# A minibinder against a DUF695 domain

A glutamate lies on the exposed β-sheet of this target, a negative charge among aromatic side chains and proline-rich loops. The target is a DUF695 domain-containing protein from Oscillospiraceae, and the binder is a helical miniprotein of 86 residues. All structures and binding effects here are computed, not measured.

Target sequence: MRLPWRRENSEKAPDIPWFWTLTIDGRPAANFDWPDILQGLEGLRADPDSFLALERQNPACIQESGFLQCAVVLTGERAGWYAVECGYPGPEGPVLLERQVPSIQEVVPVFESVYRQRDAVLSGFADLSDAMGRNESTR

Starting binder sequence: MSIEEEMIELFEEIVDEDLSFEEKFEAKQRFEELVMEADLETLKKAFKVVAKRLAEVSKTEEQRQQNNLAYEALIRAGPFIRRKEA

That glutamate is the target's Glu55. The binder approaches it with helices 2 and 4, offering Lys28 and Arg76 as salt-bridge partners but also bringing the like charges of Glu32 and Glu72 close. Each step mutates the binder and is compared with the working design, the best so far.

## The end of helix 4 and the contacts of helix 2

Step 1 changes Met36 to Ser and Arg82 to Met, which our calculations indicate is neutral toward complex formation. In helix 2, Ser36 keeps target Phe51 but no longer reaches Asp49. In helix 4, Met82 rests on target Met132, which the arginine only grazed. Neither original side chain seems essential, and the working design stays.

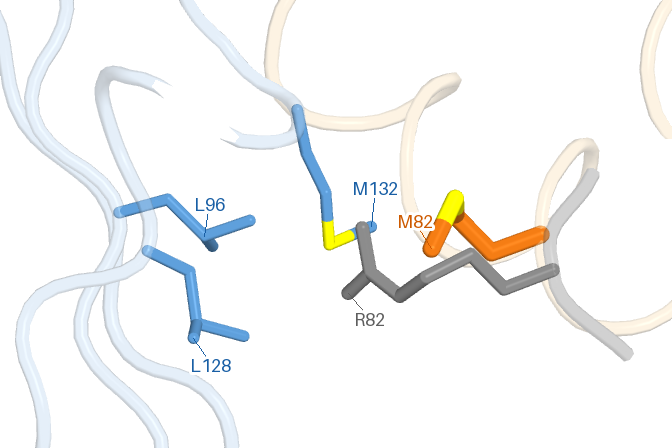
Arg82 to Met near target Leu96, Leu128 and Met132, with the old side chain gray, the new one orange and target residues blue. Here and below, any dashes link polar atoms that lie close in one sampled model; some don't hold up in repeat predictions, and the text doesn't count them.

In step 2, Met36 to Asp with Arg82 to Ser is predicted to strongly disfavor binding. No reliable complex emerges. Since serine was tolerated at 36, one suspect is the new negative charge near target Asp49, though Ser82 may contribute.

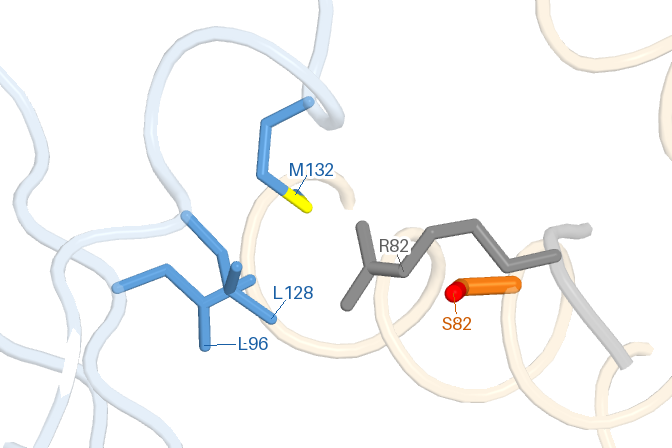
Arg82 to Ser, with target Leu96, Leu128 and Met132.

With Asn68 to Asp and Arg83 to Phe in place in step 3, predicted binding is far weaker, and the binder's placement is uncertain. Asn68 lay against target Ile62, while Arg83 hydrogen-bonded to the target backbone at Asp47 and Ser50. A phenyl ring cannot donate those bonds.

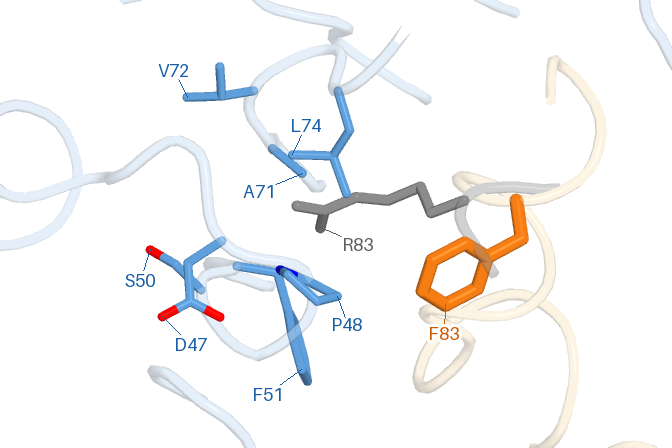
Arg83 to Phe beside target Asp47, Pro48, Ser50 and Leu74.

Once Phe21 to Met and Arg83 to Val are made in step 4, the modelled interaction is severely undermined. There is no dependable pose to inspect. The pair removes the helix 2 ring lying on target Phe19, Gln57 and Pro59, along with the arginine's reach and hydrogen bonds.

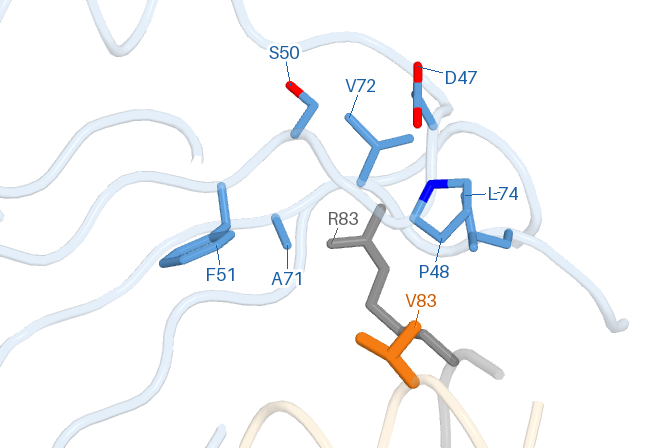
Arg83 to Val beside target Asp47, Pro48, Ser50 and Leu74.

Step 5, Phe21 to Leu with Phe80 to Tyr, greatly weakens predicted binding. Again the complex is poorly defined. Leucine offers target Phe19 less flat surface, and tyrosine adds a hydroxyl to the ring against target Phe51; either could be responsible.

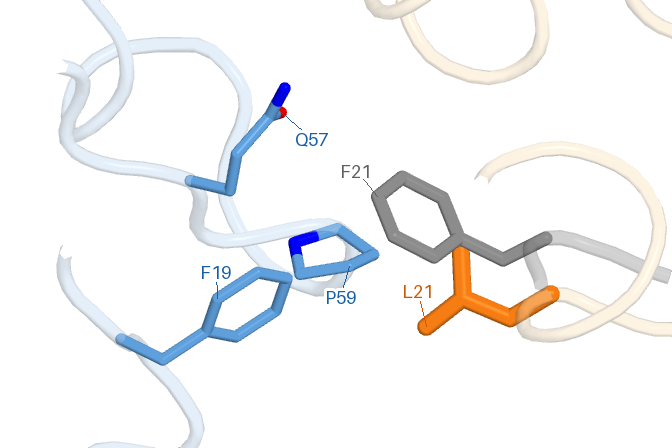
Phe21 to Leu, with target Phe19, Gln57 and Pro59.

For step 6, our calculations indicate that Arg82 to Ile with Arg83 to Asp strongly disfavors complex formation. No convincing arrangement is found. Aspartate would likely repel the backbone carbonyls that arginine bonds to. Every replacement of Arg83 so far has fared badly, though always alongside another mutation.

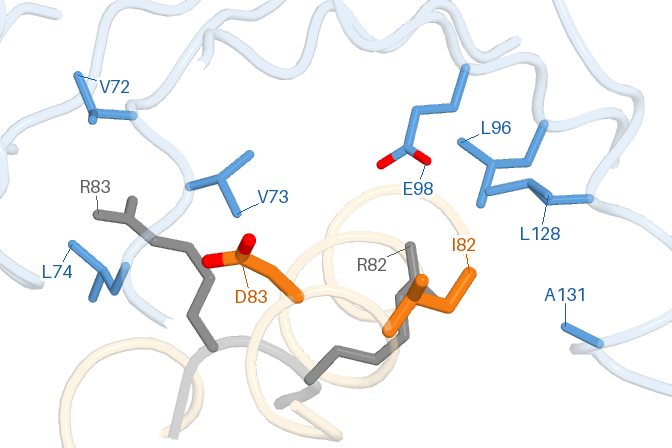
Arg83 to Asp and Arg82 to Ile, near target Val72, Leu74, Leu96 and Glu98.

## Helix 4 across the sheet

Step 7 combines Gln65 to Val, Asn68 to Gln, Ile75 to Tyr and Pro79 to Leu, and is predicted to strongly favor binding. The binder shifts. Val65 covers target residues Pro59 to Ile62, where glutamine met only Ile62. Gln68 leaves Ile62 and hydrogen-bonds to target Ser65 and the Arg56 backbone.

Tyr75 keeps isoleucine's contacts with target Phe67 and Pro94, extends to Gly87, Val95, Leu96 and Met132, and hydrogen-bonds to the backbone of Tyr88 and Val95. A ring with a polar tip plausibly suits this hydrophobic patch with exposed backbone. Leu79 trades target Glu85 and Leu96 for Gln69, and removing proline may steady the helix. Binder Phe47 now reaches target Met132. No single mutation can take the credit, and all four enter the working design.

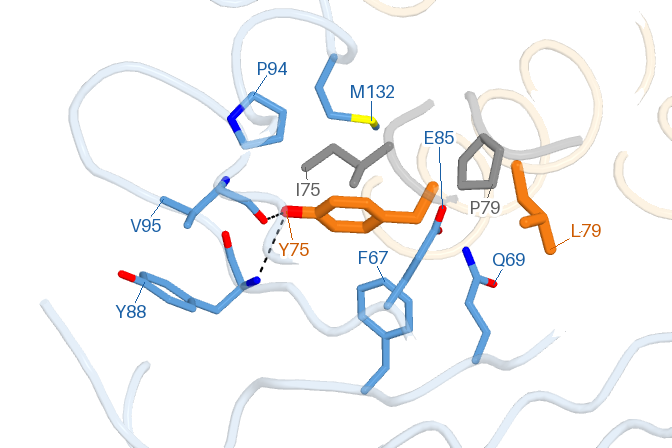
Ile75 to Tyr and Pro79 to Leu among target Phe67, Gln69, Tyr88, Pro94, Val95 and Met132.

With Phe21 to Ile, Glu32 to Met, Phe47 to Met and Lys48 to Asp in place in step 8, predicted binding is about the same. The pose moves, and Ile21 leaves target Phe19 for the stretch from Pro59 to Ile62. The other new side chains make no lasting contact. Removing a like charge near target Glu55 may be offset by losing the contact with Met132. The set is not kept.

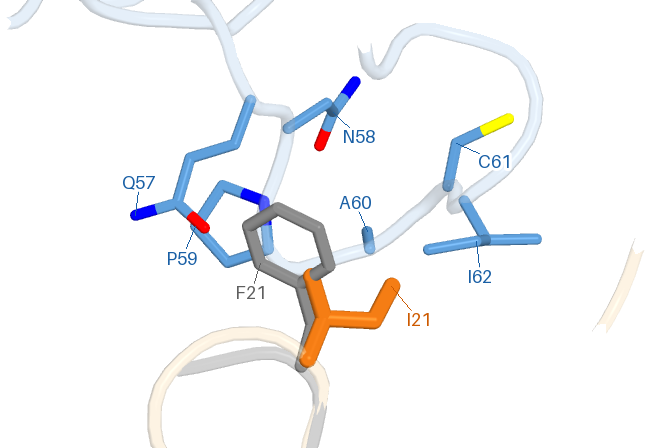
Phe21 to Ile near target Gln57, Pro59 and Ile62, with the old binder superposed on the new pose.

Once step 9 makes Glu61 to Asp, Arg64 to Phe, Glu72 to Ala and Ala86 to Leu, the computed interaction is badly undermined. Asp61 hardly reaches target Ile62. Phe64 meets Ile62 and Pro89 but gives up Gly90 and Pro91, and Ala72 loses the hydrogen bond to target Gln57. Neither charge relief at 72 nor a new backbone bond from Leu86 to target Thr75 appears to compensate.

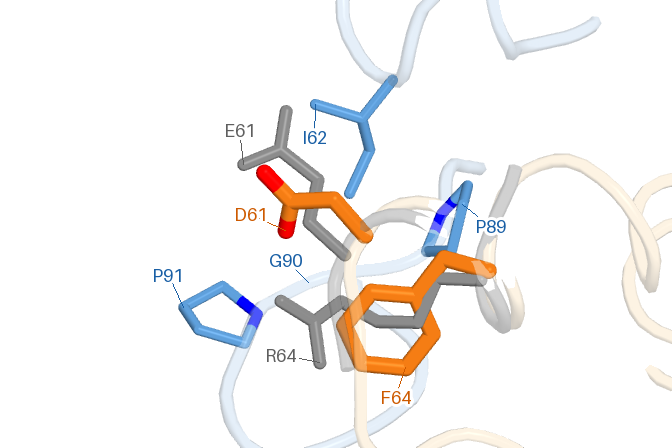
Arg64 to Phe and Glu61 to Asp, with target Ile62, Pro89, Gly90 and Pro91.

Step 10, with Met36 to Leu, Arg64 to Val, Gln68 to Glu and Arg76 to Phe, sharply weakens predicted binding. The binder finds no trustworthy placement. Phe76 cannot keep the salt bridge to target Glu55, and Glu68 adds negative charge to the same face, so electrostatics may be part of the cause.

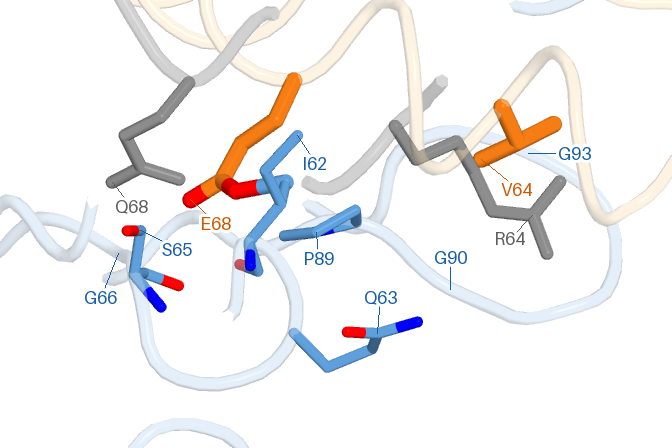
Gln68 to Glu and Arg64 to Val near target Ile62, Ser65 and Pro89.

In step 11, our calculations indicate that Lys52 to Tyr, Leu69 to Tyr, Leu74 to Glu and Arg76 to Met heavily disfavor complex formation. The docking is again unresolved. Positions 52 and 69 had little target contact, but the set removes the Arg76 salt bridge and puts a charge where leucine met target Met132.

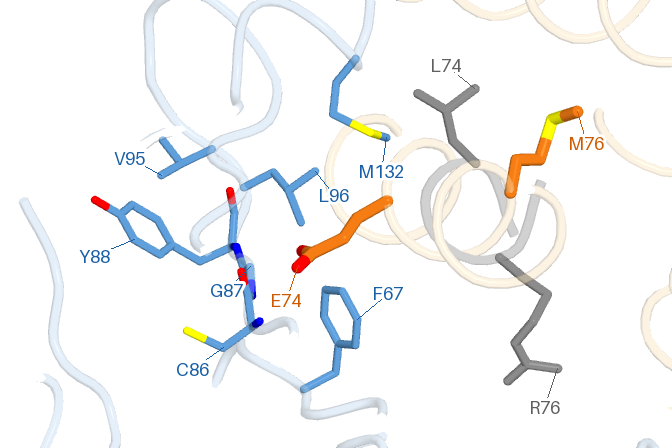
Leu74 to Glu and Arg76 to Met near target Phe67, Leu96 and Met132, with the variant superposed on the earlier design's pose.

## Helix 3 and the surroundings of target Glu55

Applied in step 12, Gln29 to Arg, Ala51 to Ser, Ala55 to Leu and Lys59 to Arg are predicted to be binding-neutral. Arg29 settles against target Pro28, Ser51 and Leu55 only brush the target, and Arg59 stays clear. These peripheral changes are not carried forward.

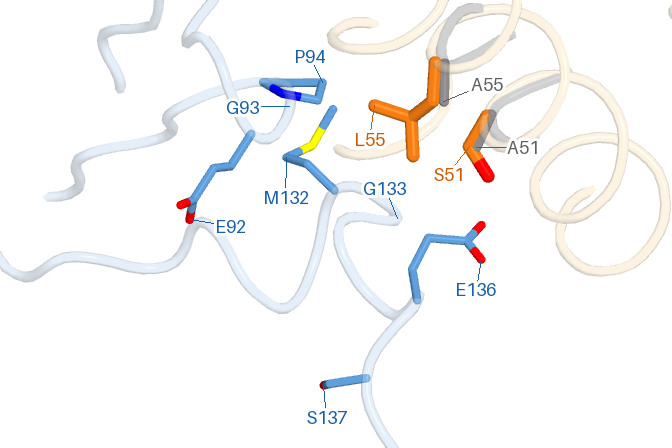
Ala55 to Leu and Ala51 to Ser near target Pro94, Met132 and Gly133.

With Ala55 to Leu and Glu72 to Gln in place in step 13, predicted binding is stronger. Leu55 reaches target Arg134 and Asn135, where alanine made no steady contact. Gln72 sheds the like charge beside target Glu55, keeps the bond to Gln57 and takes over the Arg56 backbone bond from binder Gln68. Because Leu55 brought no gain in step 12, the amide is the likelier contributor, though it is not isolated. Both join the working design.

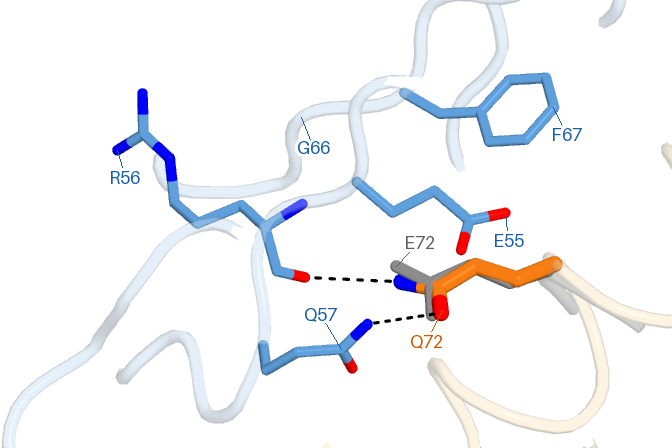
Glu72 to Gln, with target Glu55, Arg56 and Gln57.

## The rim at target Met132 and the flanking loops

Once Phe47 to Gly and Tyr71 to Phe are made in step 14, the predicted interaction is greatly undermined. Phe71 still lies on target Pro89 and Pro94, while Gly47 loses Met132. Methionine lost that contact in step 8 without a net penalty, so glycine may also loosen helix 3, or the tyrosine hydroxyl may matter.

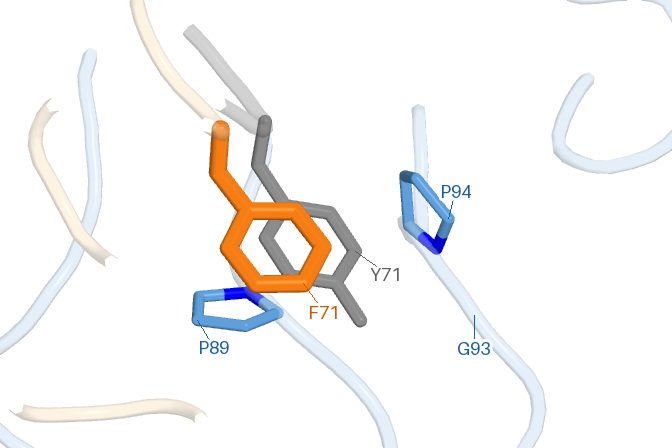
Tyr71 to Phe, with target Pro89, Gly93 and Pro94.

Step 15, Phe47 to Trp with Leu54 to Glu, weakens modelled binding by a large margin. The binder shifts, leaving Trp47 only skimming target Met132, and Glu54 skimming Arg134 instead of Pro94. Extra bulk and a new charge may disturb how helix 3 sits.

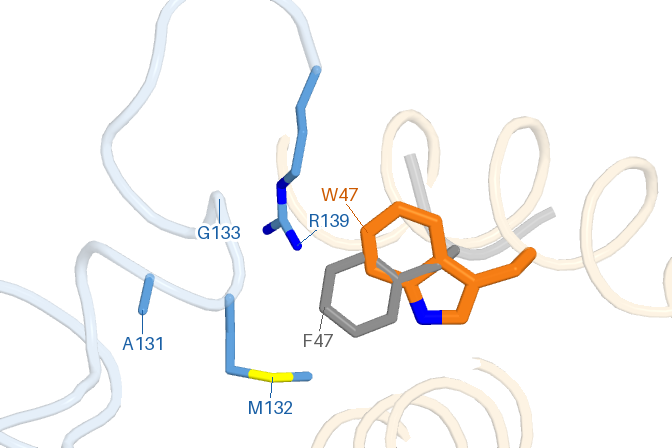
Phe47 to Trp near target Ala131, Met132 and Gly133.

For step 16, our calculations indicate that Phe25 to Leu, Phe47 to Tyr, Glu61 to Lys and Gln68 to Glu disfavor complex formation. Leu25 loses target Thr21, and Lys61 keeps Ile62. Tyr47 gains a hydrogen bond to the target's Met132 backbone, and Glu68 gains one to Gly66 while leaving Pro89. The added bonds may not repay the lost packing and the cost of enclosing a carboxylate.

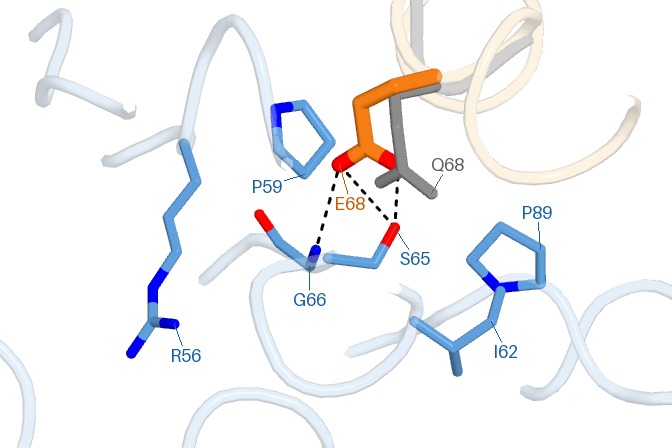
Gln68 to Glu among target Pro59, Ser65, Gly66 and Pro89.

Applied in step 17, Phe21 to Leu, Tyr71 to Gln, Leu79 to Tyr and Arg83 to Gln are predicted to disfavor binding. Gln71 adds a bond to the target's Tyr88 backbone, and Tyr79 keeps leucine's partners. However, Leu21 loses target Phe19 and Gln57. Gln83 retains the backbone bond to target Pro48 but drops those to Asp47, Ser50 and Val72, suggesting that an amide only partly replaces a guanidinium.

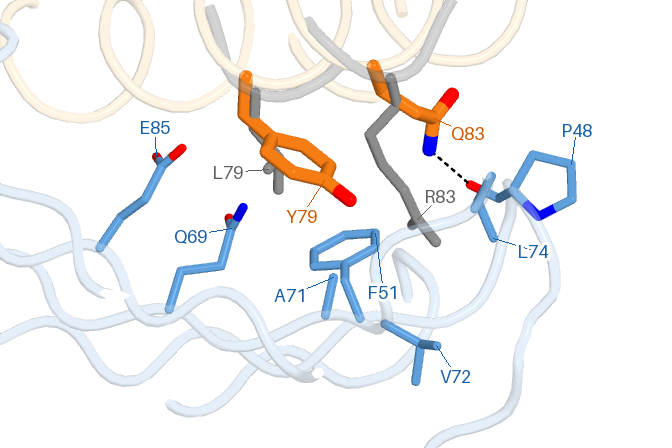
Arg83 to Gln and Leu79 to Tyr, with target Pro48, Gln69, Ala71 and Leu74.

With Met36 to Leu and Phe47 to Thr in place in step 18, predicted binding is much weaker. Branched Leu36 loses target Asp49 and only grazes Gly26 and Phe51, and Thr47 falls short of Met132. Similar losses were tolerated in steps 1 and 8, so contacts alone do not explain the size of the drop.

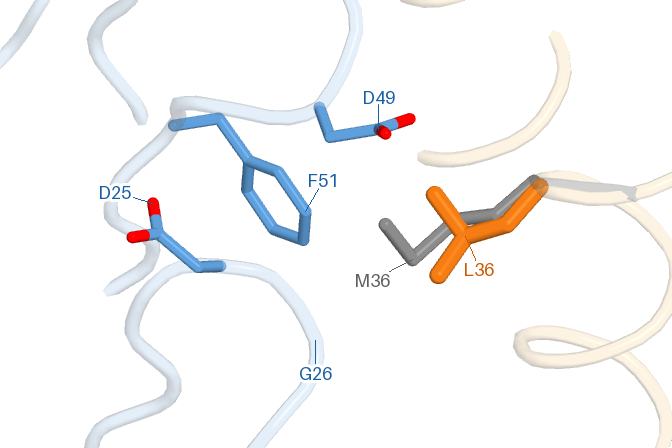
Met36 to Leu near target Gly26, Asp49 and Phe51.

Once step 19 makes Gln29 to Lys, Phe47 to Val, Tyr71 to Val and Gln72 to Asn, the computed interaction is severely undermined. Lys29 and Val47 make no steady contact, while Val71 keeps target Pro89 and Pro94. Asn72 rests on target Phe67 and loses the bonds to Arg56 and Gln57, probably because it is a methylene too short.

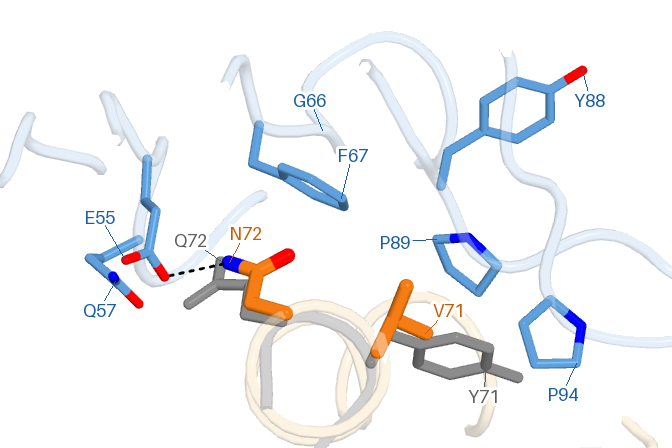
Gln72 to Asn and Tyr71 to Val, with target Glu55, Gln57, Phe67, Pro89 and Pro94.

## The whole interface

The best design comes from step 13 and carries Leu55, Val65, Gln68, Gln72, Tyr75 and Leu79. It is predicted to bind far better than the start, with a confidently modelled interface.

Final binder sequence: MSIEEEMIELFEEIVDEDLSFEEKFEAKQRFEELVMEADLETLKKAFKVVAKRLLEVSKTEEQRVQNQLAYQALYRAGLFIRRKEA

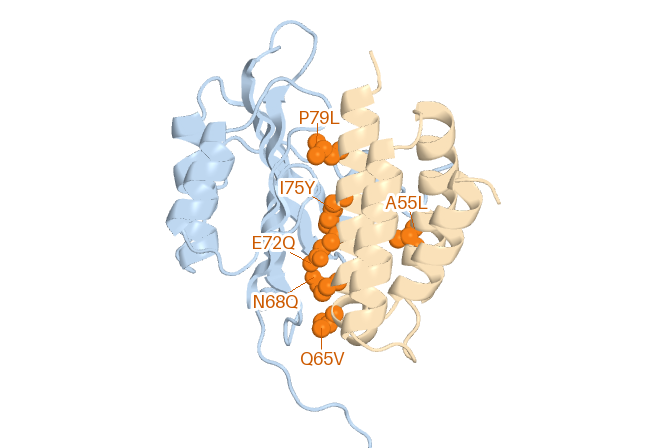
The final complex, with the target pale blue, the binder pale orange and side chains that differ from the start as orange spheres.

Although mutations were only tried in combination, the predictions favor a binder that lays helix 4 across the sheet. Tyr75 fills the patch around target Phe67 and Pro94, flanked by hydrophobic Val65 and Leu79, with Tyr71 on the target's prolines. Near target Glu55, they favor long neutral amides at binder positions 68 and 72 and a positive charge at 76. Arginine at 83 suits the backbone of the target's Asp47 to Ser50 loop. At the edges, phenylalanine at binder positions 21, 25 and 47 and methionine at 36 are the best-supported choices.

The predictions argue against acidic side chains at binder positions 36, 68, 74 and 83, shortening residue 72, and small or very bulky residues at 47. They also discourage trading established packing for an extra hydrogen bond.